Q: The target is an FBD domain-containing protein from Brassicaceae, possibly a single domain of it: MDYAPLTNSFRSLKRLTVIDGSSQVPGDDVGFVIKAPSLKSLTIANKFSCCYSLVSMPYLVKAYIKLQHGDSKNFKGLLNSAKHVSLCLQPPMDSCPIGIFNQLVSLNLCTCSLDWCRLILRHAPKLRVLRFELKEVRLFPKQNPPLQRCCISSVDVQAQLEQLSSVPQCLISSLETVEWIGYKGTQAEKKVVMYLLENSPQLKTMAIRSLKSTKDSEKLKMLQELSSTQRSSTKCRLSFT

The starting minibinder is: DEEYLIIFGNDENMEEILEELIEETDDEEEKELLKKALELYKEIKKEKKKYYHRINEFTDENGNRKMILVNFPKRKKK

Predicted starting complex, target first:
């Protein structure tokens, strides 16, 4: 078996980092299976879908998954034990969540993955920290020009949280901190911030960082719009820089 | 005794990707492993042999086992 030589060497593996910038779309053949049942930390930064398969990781604590073009379905159910998850993914192909996150405390979404917020919040009852980040640095330097977004999708990403039939339980019971790095003030971004301000009674901090290129007059407009929003938390501090 | 594994593909741009990651990484332990991965990649690139999967192992000064795997995609029949 061409793909079997690594199986026993991974029983004690705690950290796995996979970086694959291949410009080729993988074929139907899967490269090999990685068995790491003790894994605590997973980092994947791939341009396309992985050419290898992961199996159950019941002790996973931290996961960072960036798939510039790839389908997230290979990770369905594999991240459920994680306490800290960072995602930069293409928009979901269906309404099924990537997992059920009973242990998730901290979620970081790049802004190109904003619509994952709707799918994840309903399945993350312990979530305390939610961070949105516009990543300005690329891992794949031959892309020209430099990308402001992590994905190449041409579709504007919208979370559409207002379309939920009920407020996710984590907003009601546990969400304490929201941070947005690289806030542009688009309608889609503003709707998410307003929804979180209106529906998160435990919220202590809403910290918004605009782009360095944002003019002071635009920052003032953005702050005025957000400050007029009703807040369900009387203790929430809104900061804008 | 923690074990780390880095897997990277055999891309024409992998040297640039690894160099950028080394500069961006704040975790000194991860940075050192990425530097070793870059050196391994350059070594394998000089070899004329084709590898399907190449793994190197070492133990750091704290006794932690580190593993670096260079992942070469399976050759397809033309």

A: All structures and outcomes here come from computation, so better and worse refer to predicted interfaces and never to measured affinities.

Q: The first mutant is F8I, in the binder's first strand, where the phenylalanine rests against the target's I19. What happens?

A: Predicted affinity increases greatly, and this becomes the parent sequence. I8 only grazes I19, but the binder settles into a shifted position, with new salt bridges from its D11 and E23 to the target's K47 and R138. Isoleucine favors strand geometry, and its smaller size may let the binder seat better.

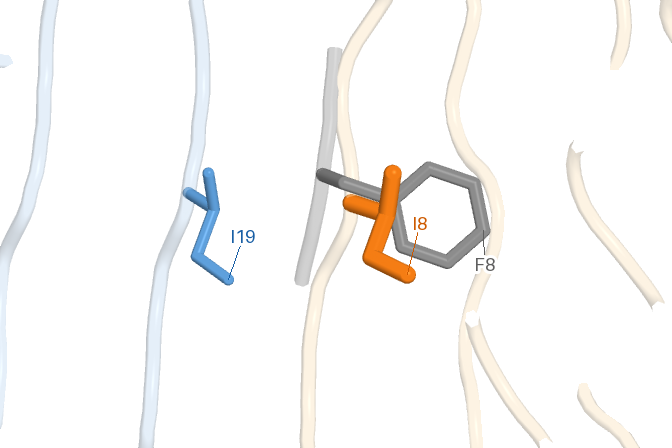
F8I beside the target's I19, with the old side chain gray, the new one orange and target residues blue. Only one of the repeated predictions is pictured each time, with dashes for its possible hydrogen bonds; the discussion ignores those that don't recur across predictions.

Q: What about Y4F/L5F/K78R? In the first strand, Y4 lies against the target's R15 and hydrogen-bonds to T17, while L5 contacts F10, L13 and L16 and pairs its backbone with R15 and T17. K78, at the tail, brushes the target's G27.

A: The modelled interface deteriorates sharply. Both phenylalanines make only glancing contacts, R78 makes no lasting ones, and the binder's I7 loses the target's L16. Removing the Y4 hydroxyl or crowding the L5 site could disrupt strand pairing, but the substitutions cannot be judged separately.

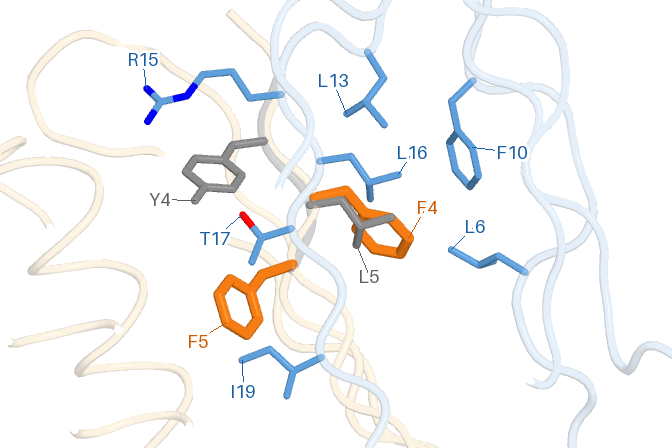
Y4F and L5F with the target's F10, L13, R15, L16 and T17.

Q: Y51F changes a binder loop residue that has no persistent contact with the target. Does it matter?

A: It ranks higher and is carried forward. F51 does not engage the target either, and a few interactions elsewhere disappear, including the salt bridge from the binder's D11 to K47. The contacts do not explain the gain.

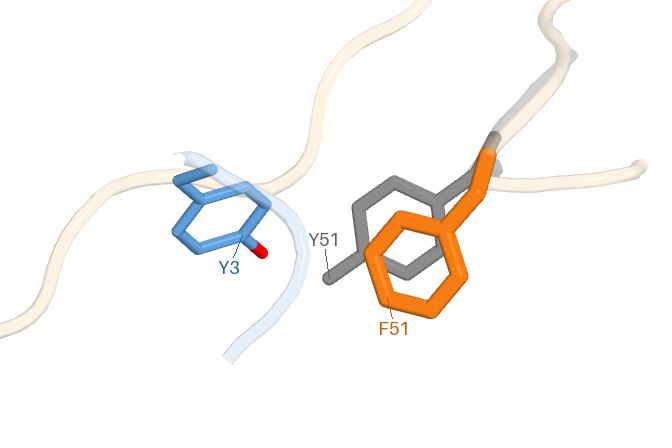
Y51F with the target's Y3.

Q: K74, in the binder's C-terminal loop, touches the target's Y3 and makes a backbone hydrogen bond to it. How does K74Y fare?

A: Predicted affinity is essentially unchanged, so the parent sequence stays. Y74 still meets Y3, without the hydrogen bond, and the binder's I7 picks up the target's I34. A positive charge seems dispensable here.

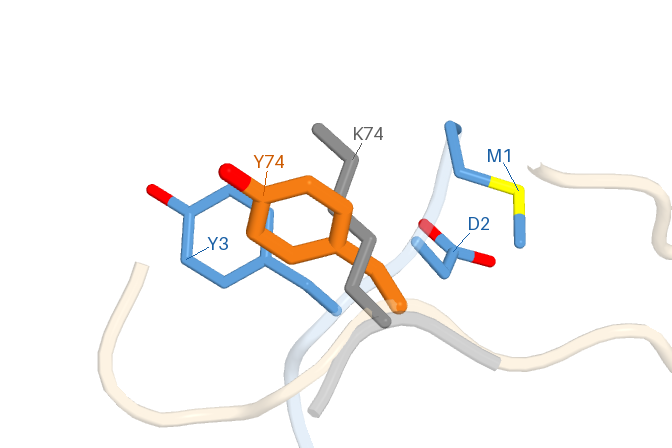
K74Y near the target's M1, D2 and Y3.

Q: And L5E, replacing the strand leucine that sits among the target's F10, L13 and L16?

A: It ranks far lower, and the binder can no longer be placed reliably on the target. Burying a carboxylate among hydrophobic side chains is costly, which probably undermines the strand pairing at this position too.

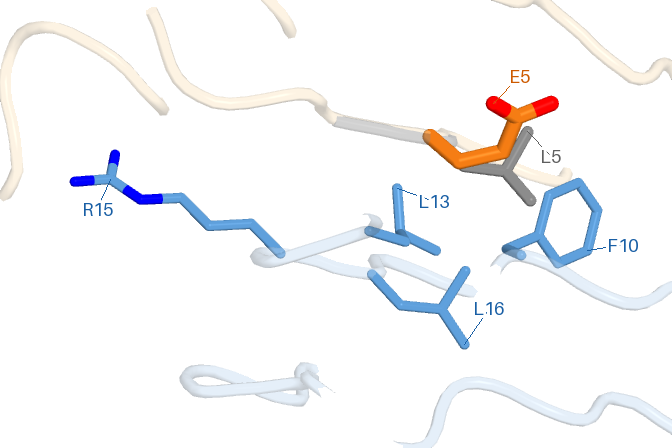
L5E with the target's F10, L13, R15 and L16.

Q: The binder's H53, in a loop, leans on the target's F32. What does H53K do?

A: It is expected to reduce affinity severely. The binder adopts a different pose, with K53 just skimming the target's Y3 and G31. A flexible, charged lysine may be a poor replacement for a compact ring against an aromatic surface.

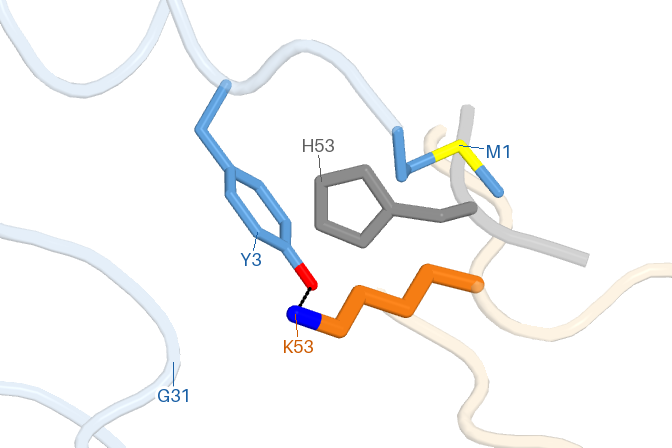
H53K near the target's M1, Y3 and G31, with the old binder superimposed on the new pose.

Q: In the first strand, I7 contacts the target's L16, V18 and Y52, and its backbone pairs with T17 and I19. What about I7V?

A: The two rank about level, and I7 is retained. Valine preserves the backbone hydrogen bonds and contacts V18 and F32, while the binder's D11 regains K47. Either branched hydrophobic residue appears to suit this site.

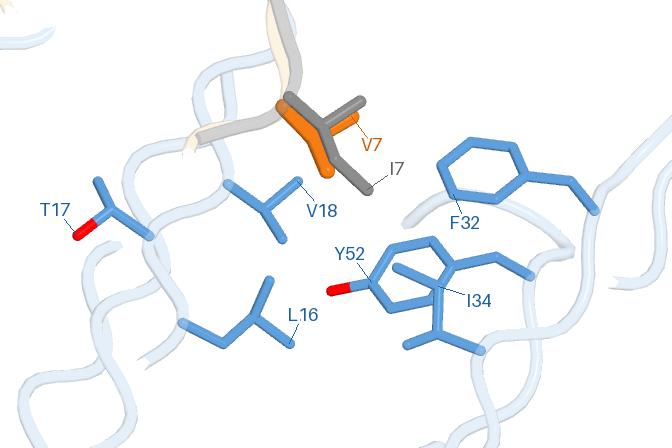
I7V among the target's L16, T17, V18, F32, I34 and Y52.

Q: Next is I6K/L21T/E24D. The strand residue I6 lightly touches the target's T17 and I19. In the binder's first helix, L21 rests on I19, and E24 grazes K135 and R138.

A: Predicted affinity decreases steeply. The binder moves, and K6, T21 and D24 make only faint contact with T17, I19 and R138, respectively. Its Y4 loses the hydrogen bond to T17, and E30 replaces D27 in a salt bridge with the target's R15. Losing hydrophobic cover around I19 is a plausible cause, though no substitution is isolated.

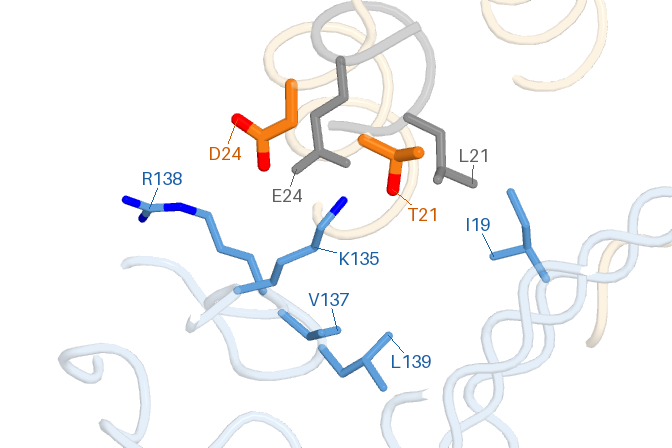
L21T and E24D with the target's I19, K135, V137, R138 and L139.

Q: R75, in the binder's C-terminal loop, contacts the target's Q24 and makes a backbone hydrogen bond to Y3. How does R75W compare?

A: The modelled interface deteriorates. Tryptophan only brushes the target's M1, Y3 and Q24, and the hydrogen bond is gone. New salt bridges from the binder's D11 and E30 do not compensate. The rigid ring may fit this polar edge less well than arginine.

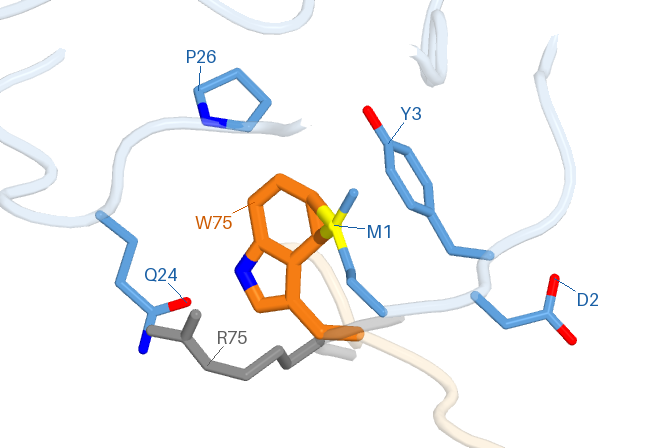
R75W near the target's M1, D2, Y3, Q24 and P26.

Q: What about E30I, in the binder's second helix, where the glutamate has only slight contact with the target's R15 and T17?

A: This mutant ranks lower. I30 hardly reaches R15, and the binder's neighboring E29 loses its salt bridge to that arginine. The cluster of acidic residues probably complements R15 even when an individual member makes little contact.

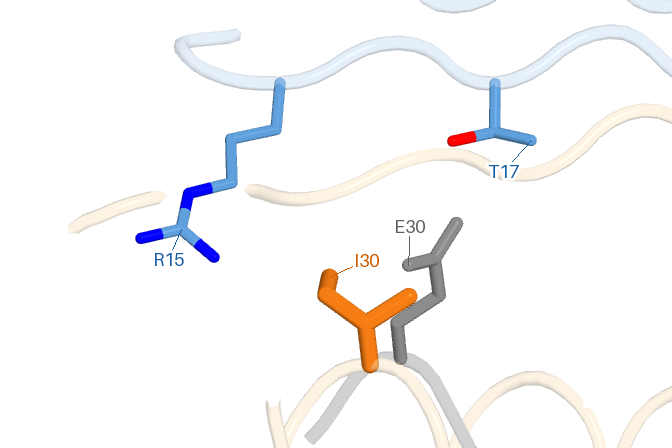
E30I with the target's R15 and T17.

Q: N13 sits early in the binder's first helix and just reaches the target's Q143. What does N13L give?

A: It is expected to reduce affinity. Leucine finds no stable partner on the target. An exposed position may prefer a polar residue, but so small a change in contacts explains little.

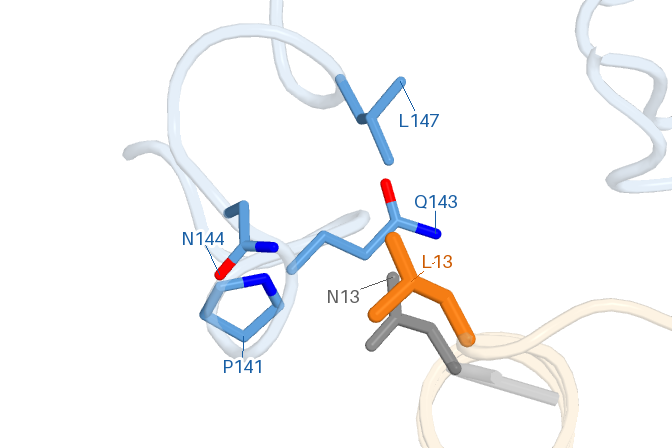
N13L near the target's P141, Q143, N144 and L147.

Q: Just before the first strand, E3 touches the target's S12 and L13 and pairs its backbone with K14 and R15. How does E3I do?

A: Predicted affinity decreases. Isoleucine keeps all those contacts, and the binder's D11 and L18 even gain K47 and I19, so contacts do not account for the loss. Glutamate may benefit from the positive charge of the target's nearby K14 and R15.

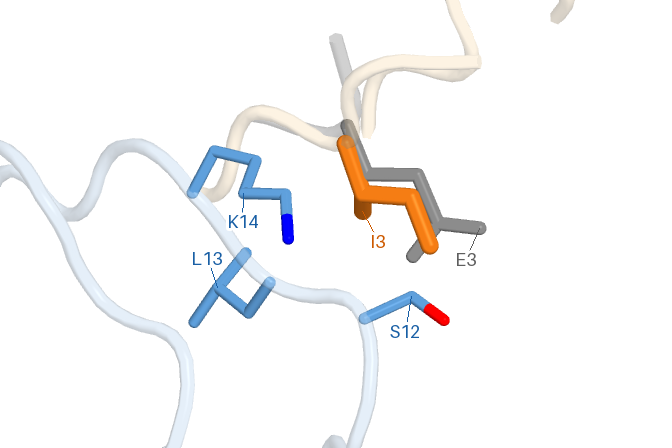
E3I beside the target's S12, L13 and K14.

Q: Consider M14S/E24D/K74R. In the first helix, M14 lies against the target's I19 and E24 grazes K135 and R138. The loop residue K74 touches Y3 and has a backbone hydrogen bond to it.

A: The modelled interface improves, and all three enter the parent sequence. The binder repositions: S14 hydrogen-bonds to the backbone of the target's G21, D24 forms a salt bridge with K135, and R74 skims C51. The binder's D11 and N13 also gain hydrogen bonds to G21, while D27 and E29 lose their bridges to R15.

Small serine may let the helix approach G21, but the credit belongs to the set. E24D also appeared in a much poorer mutant, so its effect may depend on its companions.

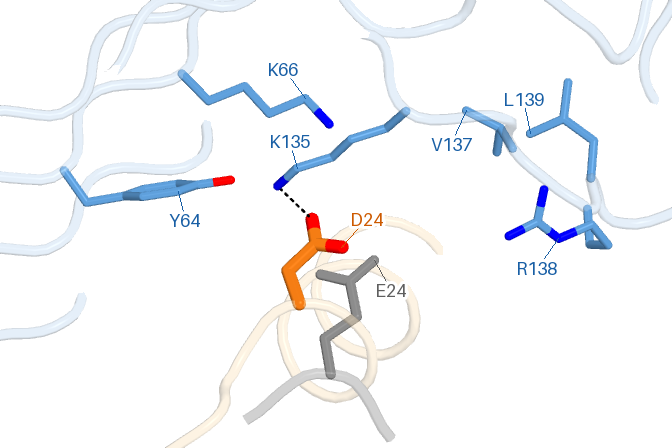
E24D with the target's Y64, K66, K135, V137, R138 and L139.

Q: In the same helix, E16 now contacts the target's F140 and hydrogen-bonds to Q143. What about E16I?

A: Predicted affinity holds roughly steady, and E16 stays. Isoleucine keeps F140 and adds L147, so hydrophobic contact may offset the lost hydrogen bond.

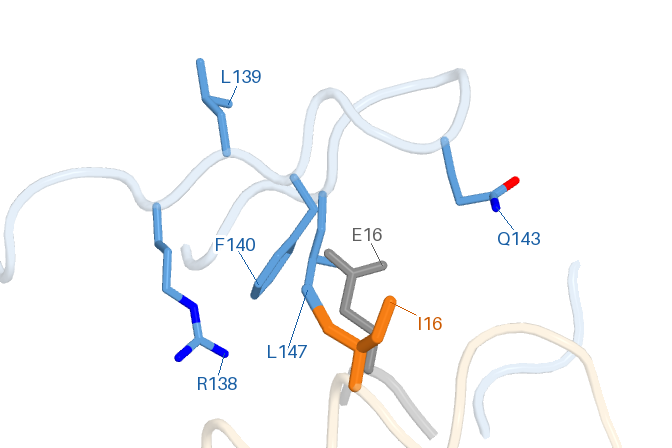
E16I near the target's R138, L139, F140, Q143 and L147.

Q: E3I/H53K/R75K changes three loop residues. E3 still meets the target's S12 and L13 and pairs with K14 and R15. H53 now contacts D2 and Y3, hydrogen-bonding to D2, and R75 forms a salt bridge with D29.

A: The combination ranks lower. I3 keeps the backbone pairing but loses S12, K53 touches the target's M1 instead, and K75 meets G31 without the salt bridge. Gains along the binder's first helix do not make up for this. E3I and H53K were each unfavorable alone earlier, so R75K cannot be singled out.

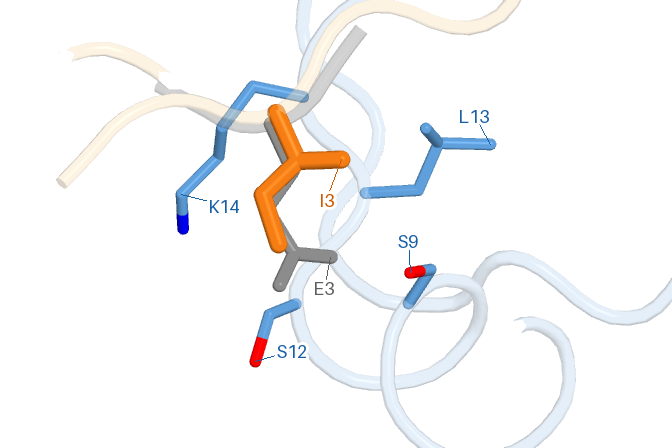
E3I with the target's S9, S12, L13 and K14.

Q: What does H53K do alone in this parent sequence, where the histidine engages the target's D2 and Y3?

A: Predicted affinity decreases, though less drastically than in the earlier background. Lysine holds no contact with the target, despite the nearby acidic D2. The binder's D24 and R74 gain polar interactions with Y64 and D20, but Y4 loses L16 and N13 loses K47. Histidine's ring shape again seems more useful than a positive charge.

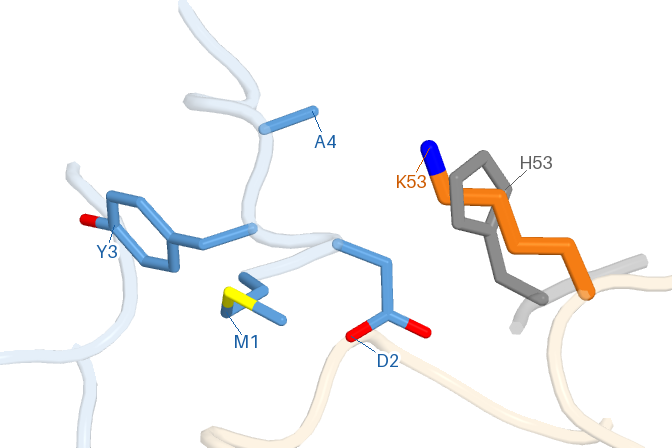
H53K near the target's M1, D2, Y3 and A4.

Q: P73, in the binder's C-terminal loop, sits against the target's F32. How does P73E fare?

A: The modelled interface deteriorates. Glutamate does not stay in touch with the target, and the binder's adjacent F72 loses V18, D20 and Y52. Proline probably both supplies a nonpolar surface and holds the loop so that F72 can dock.

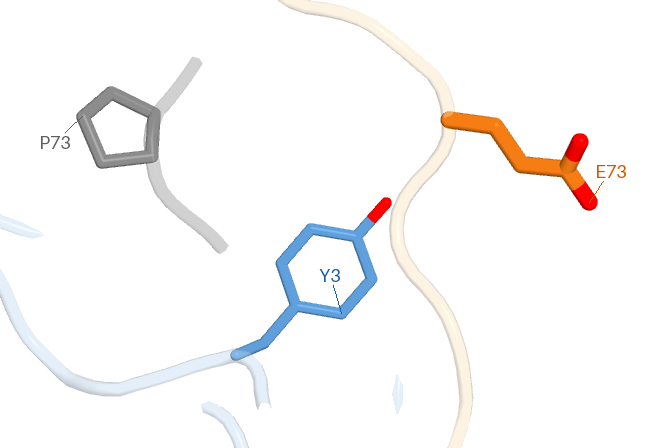
P73E with the target's Y3, the old binder overlaid on the new pose.

Q: Which design is best overall?

A: The one carrying F8I/M14S/E24D/Y51F/K74R. It ranks far higher than the start, and its interface is predicted with confidence.

Its sequence is: DEEYLIIIGNDENSEEILEELIEDTDDEEEKELLKKALELYKEIKKEKKKFYHRINEFTDENGNRKMILVNFPRRKKK

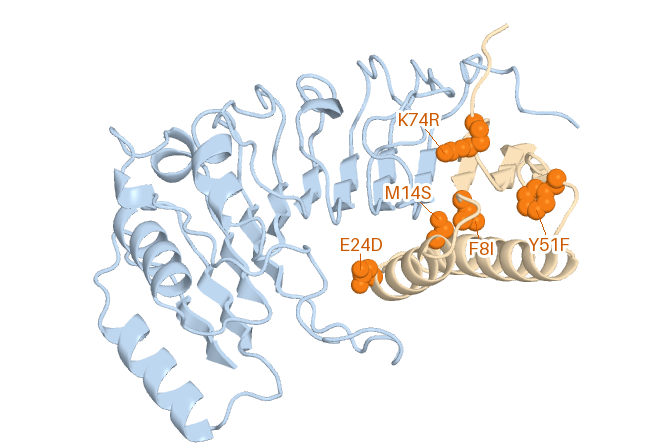
The final complex, with the target pale blue, the binder pale orange and side chains that differ from the start as orange spheres.

Q: What does this target want from a binder?

A: The predictions favor a strand that pairs, through binder positions 3, 5, 7 and 9, with the target's backbone between K14 and I19. Leucine at 5 fits the hydrophobic patch of F10, L13 and L16. Isoleucine or valine suits 7, and isoleucine is strongly preferred to phenylalanine at 8. The binder's Y4 adds a hydrogen bond to T17.

Alongside, the binder's first helix covers the target's I19 with I17, L18 and L21. Its polar D11, N13 and S14 hydrogen-bond to G21, and the acidic E20 and D24 pair with K66 and K135, although several of these roles are not tested individually. Position 16 accepts glutamate or isoleucine.

Elsewhere, the predictions favor glutamate at binder positions 3 and 30 near the target's K14 and R15, histidine at 53, F72 and P73 against the target's F32, and arginine at 75 near D29. Phenylalanine at 51 helps for unclear reasons. They disfavor a charge at 5, lysine at 53, glutamate at 73, and hydrophobic replacements at the polar positions 3, 13, 30 and 75.